# Editing a minibinder against a Pasteurellaceae plasmid stabilization system protein

## The starting design

The starting design was a 93-residue helical minibinder directed at a plasmid stabilization system protein from Pasteurellaceae. Structures and outcomes alike came from computation, with no assay behind them.

Target: MVPEMPPKKYVVSPQAHTNLENIFLNVAFYTCSYQSSEKLFDELFGTFELLALFPTMGIKGNLNGTREFYKRGYRIVYEVQDEYVIILAVLHCKQNIHKE

Starting binder: MSEEELIEEAKEIIRDLMRLIGYEKDPDLREQVSRYKVLLALSNNPRELFEVQSQQFFNLMYIAEFKISTEEQRKFYKRFFKTVIKFVLAERQ

Folding the sequences together gives this model.
């Protein structure tokens, strides 16, 4: 019998922590409400927990060794390690209308 | 809530995390606590102090994530991000 090997944990990298802080602050800033940020928090962190349980649920990313999962317009970039998944970045999908 | 109350809330969150991970038994964590004690004492206003607290929390969580359950991990992140958001909203007022 092959031993169970799923990561059961997730770890938030320093970059991802910075990403999340900015995301939650921006939502709170524009809505003047921490409840909106709290809902987004629950959805994103619930997704990290899900990725820890099902590490291959995301698609292969552009960088070797990374995977990506999309939630509510956010791209979660992560990597599967032996004992955990590491959340490398949380980026707003390219909804940016900046193209001038 | 006032900025001072939120600073106390952050302090409590950090203290709870340090207790949970047994920082007293880890020389590197004890050194980190001493370093942050100095940085906190050098802070000149509520914003600087809260920024140092945020730095401390993040560094502790990076270590703690390997030692605590995912349920505890989520609870600590939720408590702290909620405090961060409230602090920013208080600054706007």
């Amino acid at each position: 019998m092959v031993p169970e090997m799923p990561p059961k944990k997730y770890v938030v990298s320093p970059q991802a922590h910075t990403n999340l802080e900015n995301i939650f602050l921006n939502v709170a800033f524009y809505t003047c409400s921490y409840q909106s940020s709290e809902k987004l928090f629950d959805e994103l962190f619930g997704t990290f927990e899900l990725l820890a349980l099902f590490p291959t649920m995301g698609i292969k990313g552009n960088l070797n060794g990374t995977r990506e999962f999309y939630k509510r317009g956010y791209r979660i970039v992560y990597e599967v390690q032996d004992e955990y998944v590491i959340i490398l970045a949380v980026l707003h999908c390219k909804q940016n209308i900046h193209k001038e | 809530m006032s900025e001072e109350e939120l600073i106390e809330e952050a302090k409590e969150i950090i203290r709870d995390l340090m207790r949970l991970i047994g920082y007293e038994k880890d020389p590197d964590l004890r050194e980190q606590v001493s370093r942050y004690k100095v940085l906190l004492a050098l802070s000149n206003n509520p914003r600087e102090l809260f920024e140092v607290q945020s730095q401390q929390f993040f560094n502790l969580m990076y270590i703690a994530e390997f030692k605590i359950s995912t349920e505890e991990q989520r609870k600590f992140y939720k408590r702290f991000f909620k405090t961060v958001i409230k602090f920013v909203l208080a600054e706007r007022q």

Binder helix 3 lay along a target strand and the start of the following helix, with Phe58, Tyr62, Glu65 and Phe66 facing the target's Lys9 to His17 stretch. A short loop led into binder helix 4, which ran across the target's helices. There, Tyr77 and Phe81 met target Phe41 and Phe45, while Arg74 and Lys78 paired with acidic target side chains.

## Design 1: Ile68Leu

Ile68Leu was evaluated for its effect on binding, and the prediction was neutral. This binder loop residue hydrogen-bonded to target Lys9 through its backbone, which leucine did equally well. The starting design remained the best design so far.

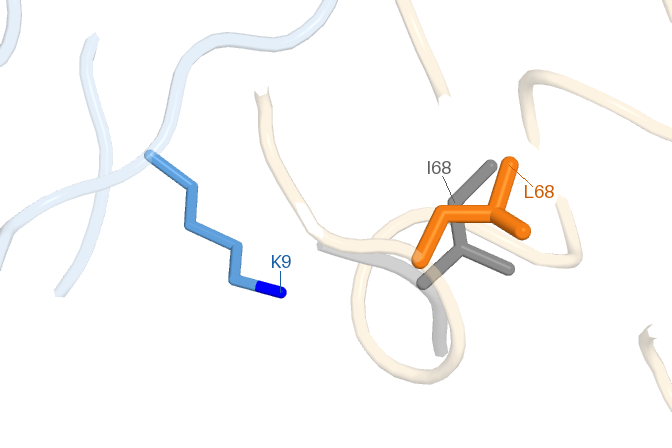
Ile68Leu beside target Lys9, with the old side chain in gray, the new one in orange and target residues in blue. Only one of the repeated predictions is pictured each time, with dashes for its possible hydrogen bonds; some don't hold up in repeat predictions, and the text doesn't count them.

## Design 2: Leu89Met

In the modelled complex, the Leu89Met variant bound about as favorably as the starting design. Late in binder helix 4, leucine had only grazed target Ala28, whereas the flexible methionine reached target Cys32. That peripheral contact apparently added little, and the edit was not kept.

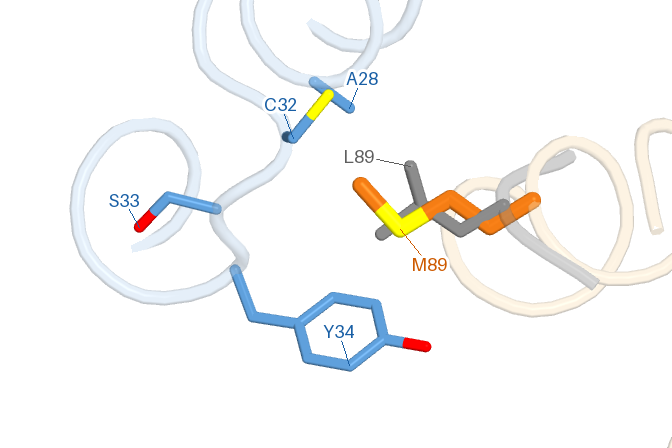
Leu89Met with target Ala28, Cys32, Ser33 and Tyr34.

## Design 3: Phe81Leu

With Phe81Leu, the binder was predicted to bind far less readily. The ring in helix 4 had sat among target Leu20, Glu21, Phe24, Phe41 and Phe45. The variant could not be placed reliably on the target, so its contacts were unknown, but leucine was probably too small for this aromatic pocket. Phe81 stayed.

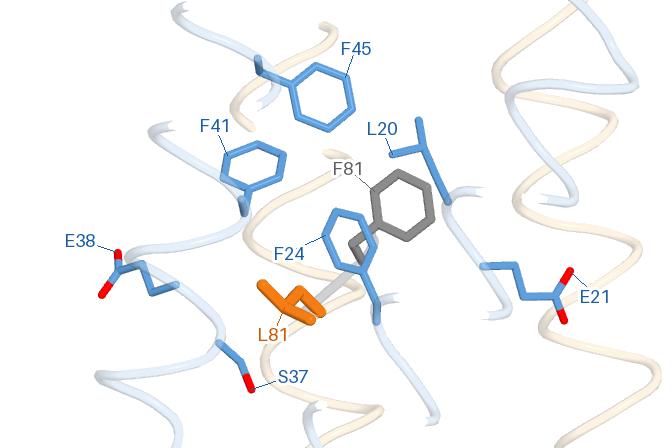
Phe81Leu among target Leu20, Glu21, Phe24, Phe41 and Phe45.

## Design 4: Tyr77Arg

If Tyr77Arg was made, binding was expected to be much poorer. One turn before Phe81, the binder's tyrosine had rested against target Val12, His17, Phe41 and Phe45. No dependable arrangement emerged with arginine, plausibly because a flexible, charged chain was a poor substitute for a broad ring on this largely nonpolar surface. Tyr77 stayed.

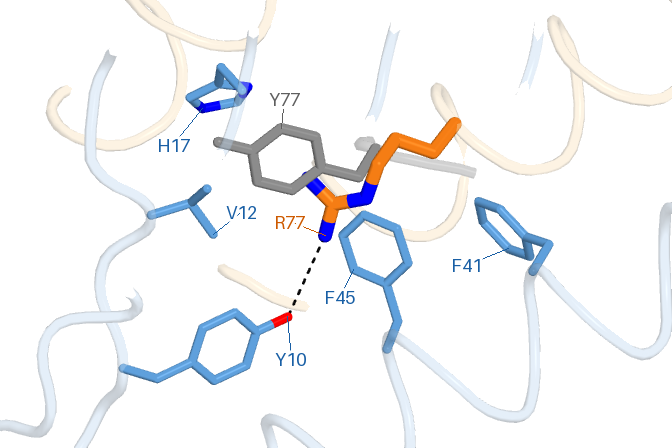
Tyr77Arg with target Val12, His17, Phe41 and Phe45.

## Design 5: Arg74Gln

As for Arg74Gln, the binder was predicted to hold the target far more loosely. The helix 4 arginine had formed salt bridges with target Asp42 and Glu49, hydrogen-bonded to the Asp42 backbone and leaned on target Phe41. The variant's position on the target was uncertain. Shorter and uncharged, glutamine presumably could not span the two acids, and the edit was dropped.

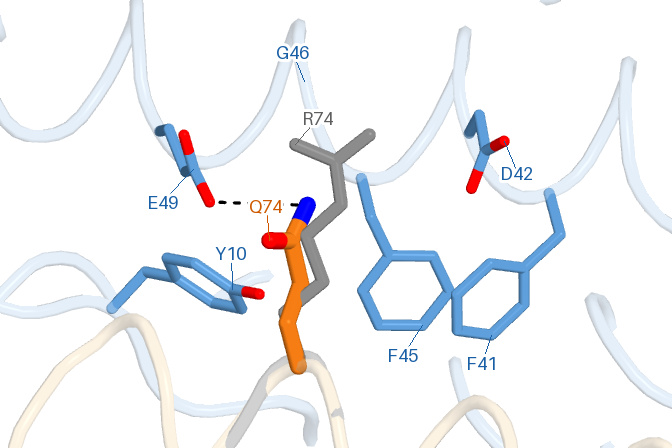
Arg74Gln with target Phe41, Asp42 and Glu49.

## Design 6: Phe58Lys

Phe58Lys was evaluated next, and the computed effect on binding was strongly favorable. In binder helix 3, phenylalanine had touched target Ser13, Pro14 and His17. Lysine kept the latter two contacts and added a hydrogen bond to target Thr18, suggesting that a slender chain with a polar tip suited this spot. Nearby, binder Phe57, Tyr62 and Glu65 gained contacts with target His17, Ser13 and Val12, respectively. This became the best design so far, and Lys58 was carried forward.

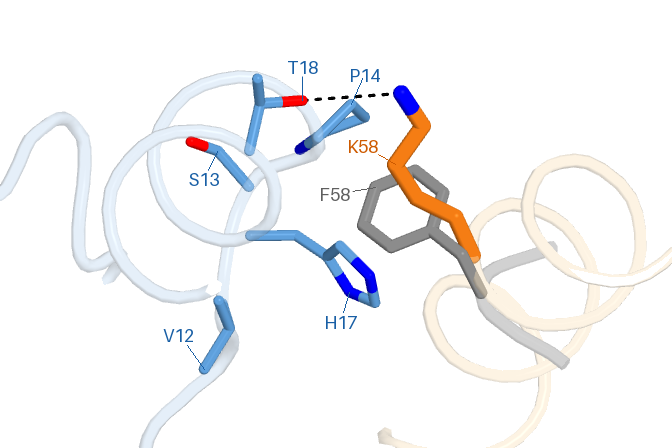
Phe58Lys with target Ser13, Pro14, His17 and Thr18.

## Design 7: Lys78Ala

In the modelled complex, the Lys78Ala variant bound about as well as the best design so far. Alanine gave up this helix 4 position's salt bridges to target Glu38 and Asp42, keeping only the contact with target Phe41. Those charge pairs seemed dispensable, perhaps because water competed for them. The edit was not adopted.

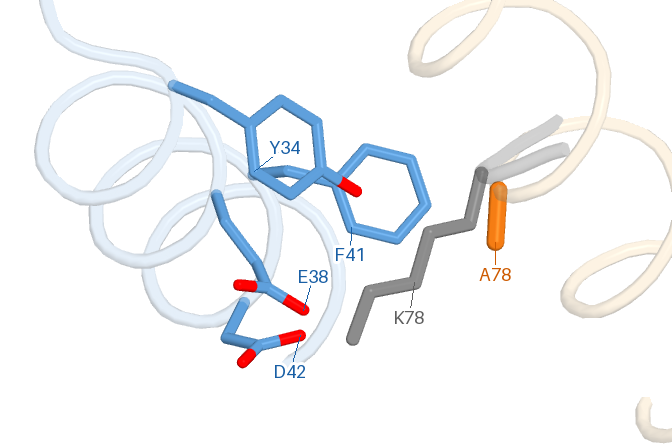
Lys78Ala with target Glu38, Phe41 and Asp42.

## Design 8: Lys78Leu

With Lys78Leu, the binder was predicted to bind much as before. Leucine likewise lost both salt bridges and touched only target Phe41, while binder Lys82 left target Tyr34 to pair with target Glu38. Extra nonpolar bulk offered no evident advantage, and Lys78 stayed.

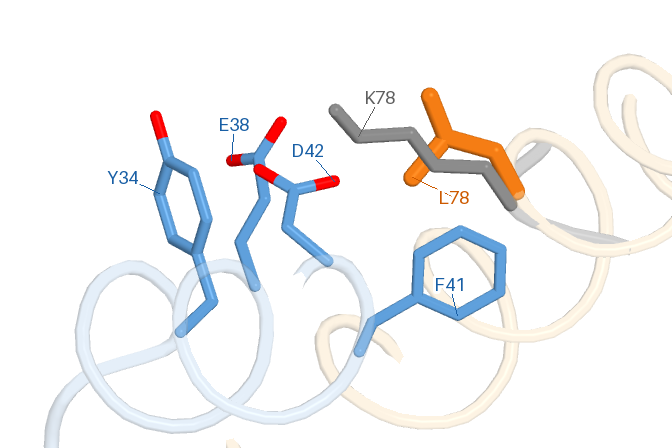
Lys78Leu with target Tyr34, Glu38, Phe41 and Asp42.

## Design 9: Ser69Glu

If Ser69Glu was made, binding was expected to be far poorer. The binder's loop serine had hardly reached target Lys9, and glutamate lay against it without forming a salt bridge. Binder Lys67 gained contacts with target Lys9, Val11 and Tyr84, but binder Glu65 lost its backbone hydrogen bond to Lys9. Binder Phe57 and Tyr62 also lost contacts with target His17 and Val12. The loop may have rearranged at the expense of helix 3, and the edit was discarded.

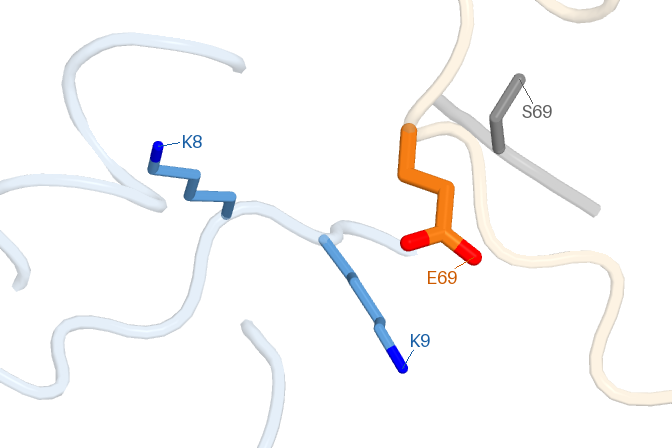
Ser69Glu near target Lys8 and Lys9.

## Design 10: Lys58Tyr

For Lys58Tyr, the prediction was a much looser hold on the target. Tyrosine touched only target His17, losing the Pro14 contact and the hydrogen bond to Thr18. Binder Phe57 and Tyr62 shed contacts too. Together with the original phenylalanine, this suggested that a bulky ring here kept helix 3 from seating closely. Lys58 stayed.

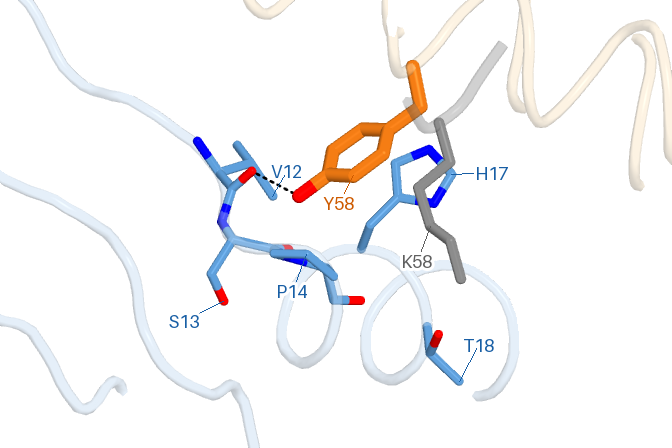
Lys58Tyr with target Pro14, His17 and Thr18.

## Design 11: Val88Ile

Val88Ile was assessed for its effect on binding, and the computed call was neutral. Near the end of binder helix 4, valine had touched target Leu25 and Phe29, while isoleucine touched only Leu25. Either branched nonpolar residue seemed adequate, and valine was retained.

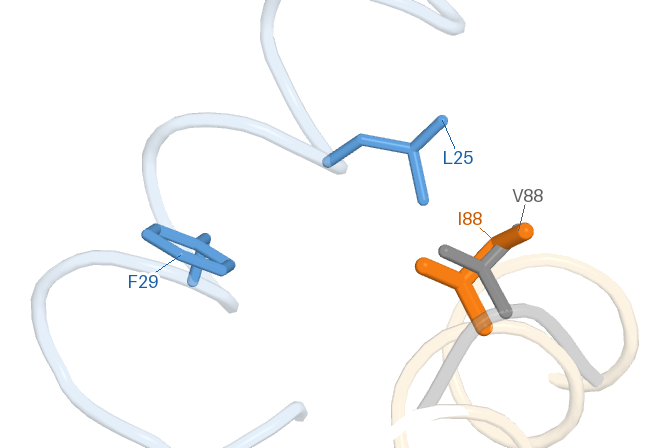
Val88Ile with target Leu25 and Phe29.

## Design 12: Phe57Glu

In the modelled complex, the Phe57Glu variant bound less favorably than the best design so far. The helix 3 ring had rested against target His17, but glutamate found no lasting partner. Binder Lys58 also traded its hydrogen bond to target Thr18 for a salt bridge with target Glu21. Losing the ring contact, or that neighboring shift, could have explained the decline. Phe57 stayed.

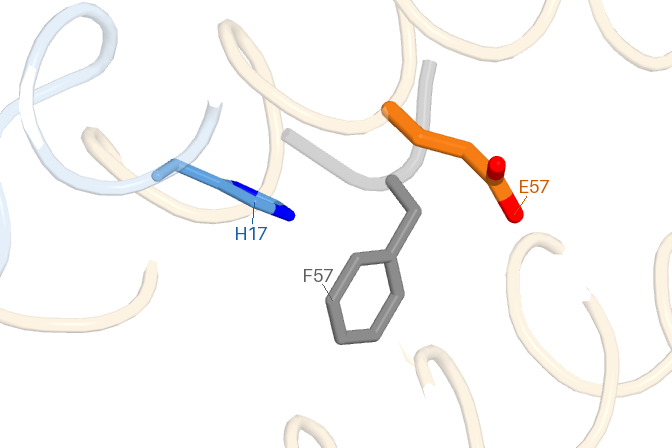
Phe57Glu beside target His17.

## Design 13: Phe81Leu

With Phe81Leu, this time alongside Lys58, the binder was predicted to bind less readily. Leucine could now be placed in the pocket, where it kept target Glu21, Phe24 and Phe41 but missed His17, Leu20 and Phe45. This supported the inference that it underfilled the site, and the edit was again dropped.

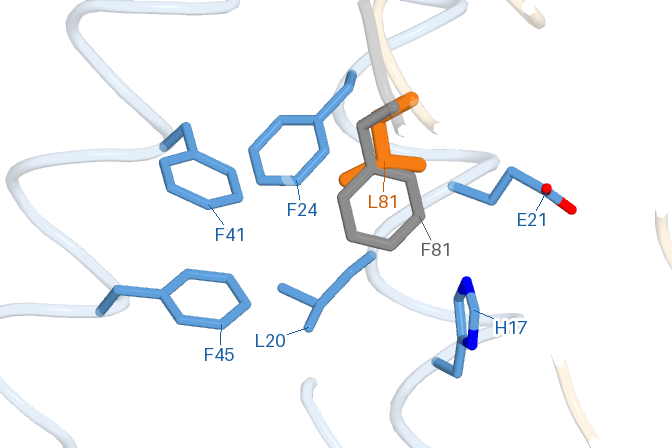
Phe81Leu with target His17, Leu20, Glu21, Phe24, Phe41 and Phe45.

## Design 14: Phe81Gly

If Phe81Gly was made, binding was expected to be much poorer. Glycine retained none of the ring's pocket contacts, and binder Arg74 lost its contact with target Phe41. The penalty exceeded leucine's in the same background, consistent with an emptier pocket, although glycine may also have weakened the helix. Phe81 stayed.

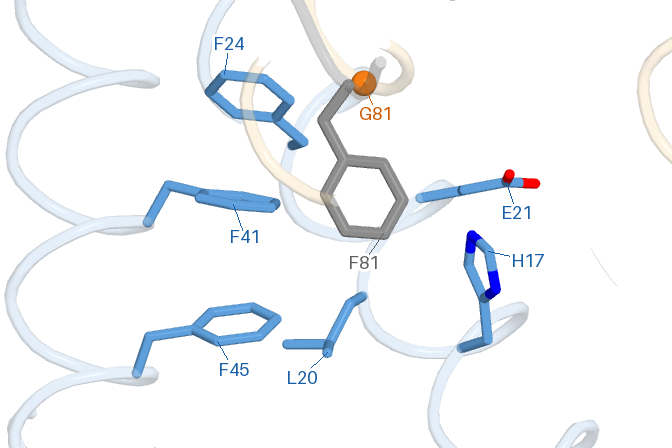
Phe81Gly with target His17, Leu20, Glu21, Phe24, Phe41 and Phe45.

## Design 15: Tyr62Trp

As for Tyr62Trp, the binder was predicted to hold the target more tightly. Both rings lay across target Val11, Val12, Ser13 and Pro14 from binder helix 3, and binder Ile68 lost its backbone hydrogen bond to target Lys9. These contacts alone did not explain the gain, though the larger indole may have covered the same stretch more fully. This became the best design so far, carrying Lys58 and Trp62 forward.

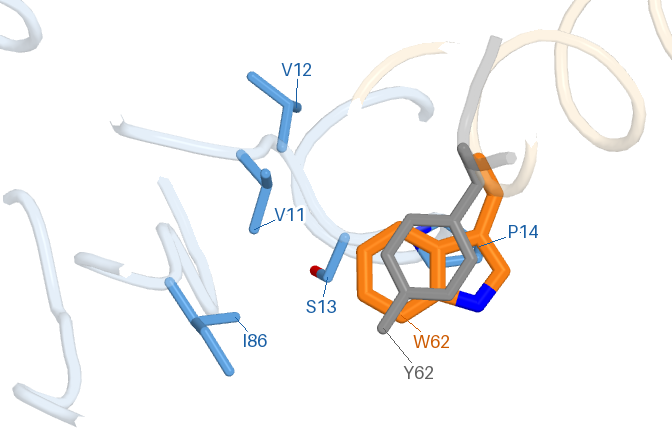
Tyr62Trp with target Val11, Val12, Ser13 and Pro14.

## Design 16: Gln73Ser

Gln73Ser was evaluated, and its predicted effect on binding was neutral. Early in binder helix 4, glutamine had hydrogen-bonded to target Lys9 and the Tyr10 backbone, whereas the shorter serine made no persistent contact. Binder Ile68 regained its bond to Lys9 and binder Thr70 moved against that lysine, possibly compensating. The edit was not kept.

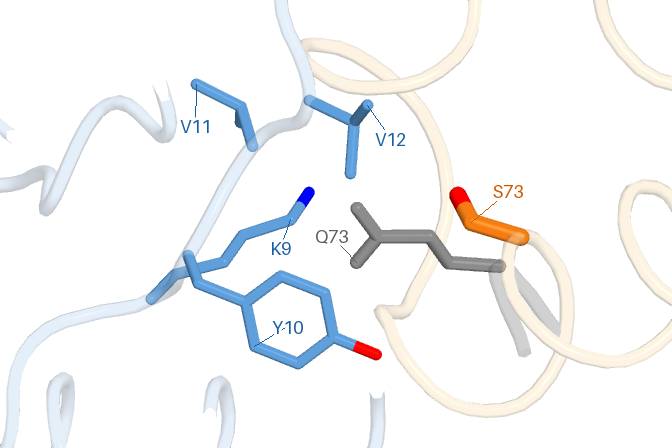
Gln73Ser with target Lys9, Tyr10, Val11 and Val12.

## Design 17: Glu65Ala

In the modelled complex, the Glu65Ala variant bound less favorably than the best design so far. The helix 3 glutamate had hydrogen-bonded to the backbone of target Val12 and, through its own backbone, to target Lys9. Alanine lost both bonds and touched only target Val11. Glutamate probably helped fasten the helix to the target strand, and it was retained.

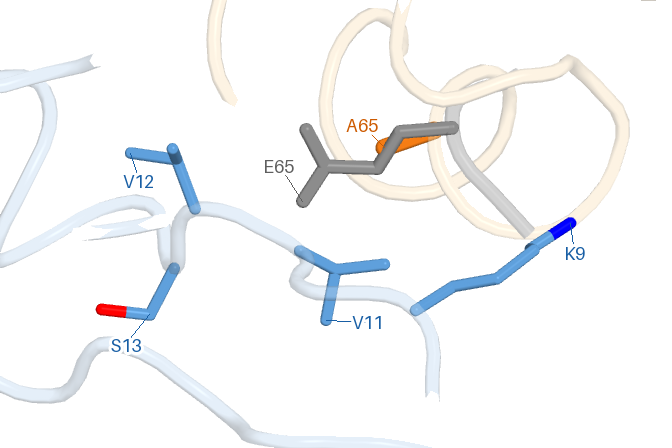
Glu65Ala with target Lys9, Val11, Val12 and Ser13.

## Design 18: Tyr77His

With Tyr77His, the binder was predicted to bind less readily. Histidine still met target Phe41 and Phe45 but no longer reached Val12 or His17. As with arginine, the result suggested that this site preferred a large, mostly nonpolar ring. Tyr77 stayed.

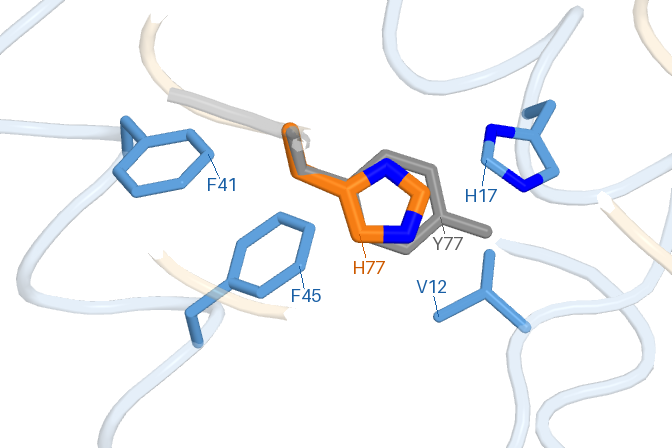
Tyr77His with target Val12, His17, Phe41 and Phe45.

## Design 19: Ile68Leu

If Ile68Leu was made alongside Lys58 and Trp62, binding was expected to be comparable. Either loop residue now only brushed target Lys9, so the swap had little to act on, though binder Thr70 lost contact with target Tyr10. The edit was not adopted.

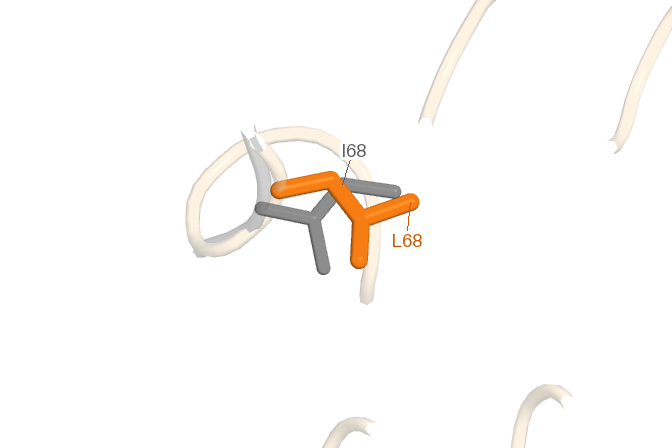
Ile68Leu, with no target residue close enough to be drawn.

## The final design

The best design overall was design 15, which combined Phe58Lys and Tyr62Trp. It was predicted to bind far better than the starting design, with a confidently modelled interface.

Final binder: MSEEELIEEAKEIIRDLMRLIGYEKDPDLREQVSRYKVLLALSNNPRELFEVQSQQFKNLMWIAEFKISTEEQRKFYKRFFKTVIKFVLAERQ

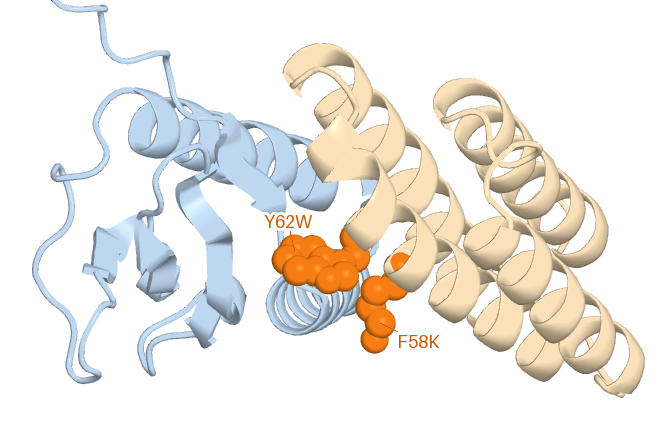
The whole final complex, with the target in pale blue, the binder in pale orange and the side chains changed by Phe58Lys and Tyr62Trp as orange spheres.

## What this target wants from a binder

On binder helix 4, the predictions favored large aromatics, Tyr77 and Phe81, against the target surface around Phe41 and Phe45. They also favored the long, positive Arg74 between target Asp42 and Glu49.

On binder helix 3, they favored a ring at 57 beside target His17, a slender lysine at 58 reaching target Thr18, and tryptophan at 62 over target Val11 to Pro14. Glutamate at 65 supplied a hydrogen bond to the target strand's backbone.

Binder positions 68, 73, 78, 88 and 89 tolerated the substitutions tried, even where salt bridges or hydrogen bonds were lost. The predictions argued against smaller residues at 65 or 81, arginine or histidine at 77, glutamine at 74, an aromatic ring at 58, and glutamate at 57 or 69.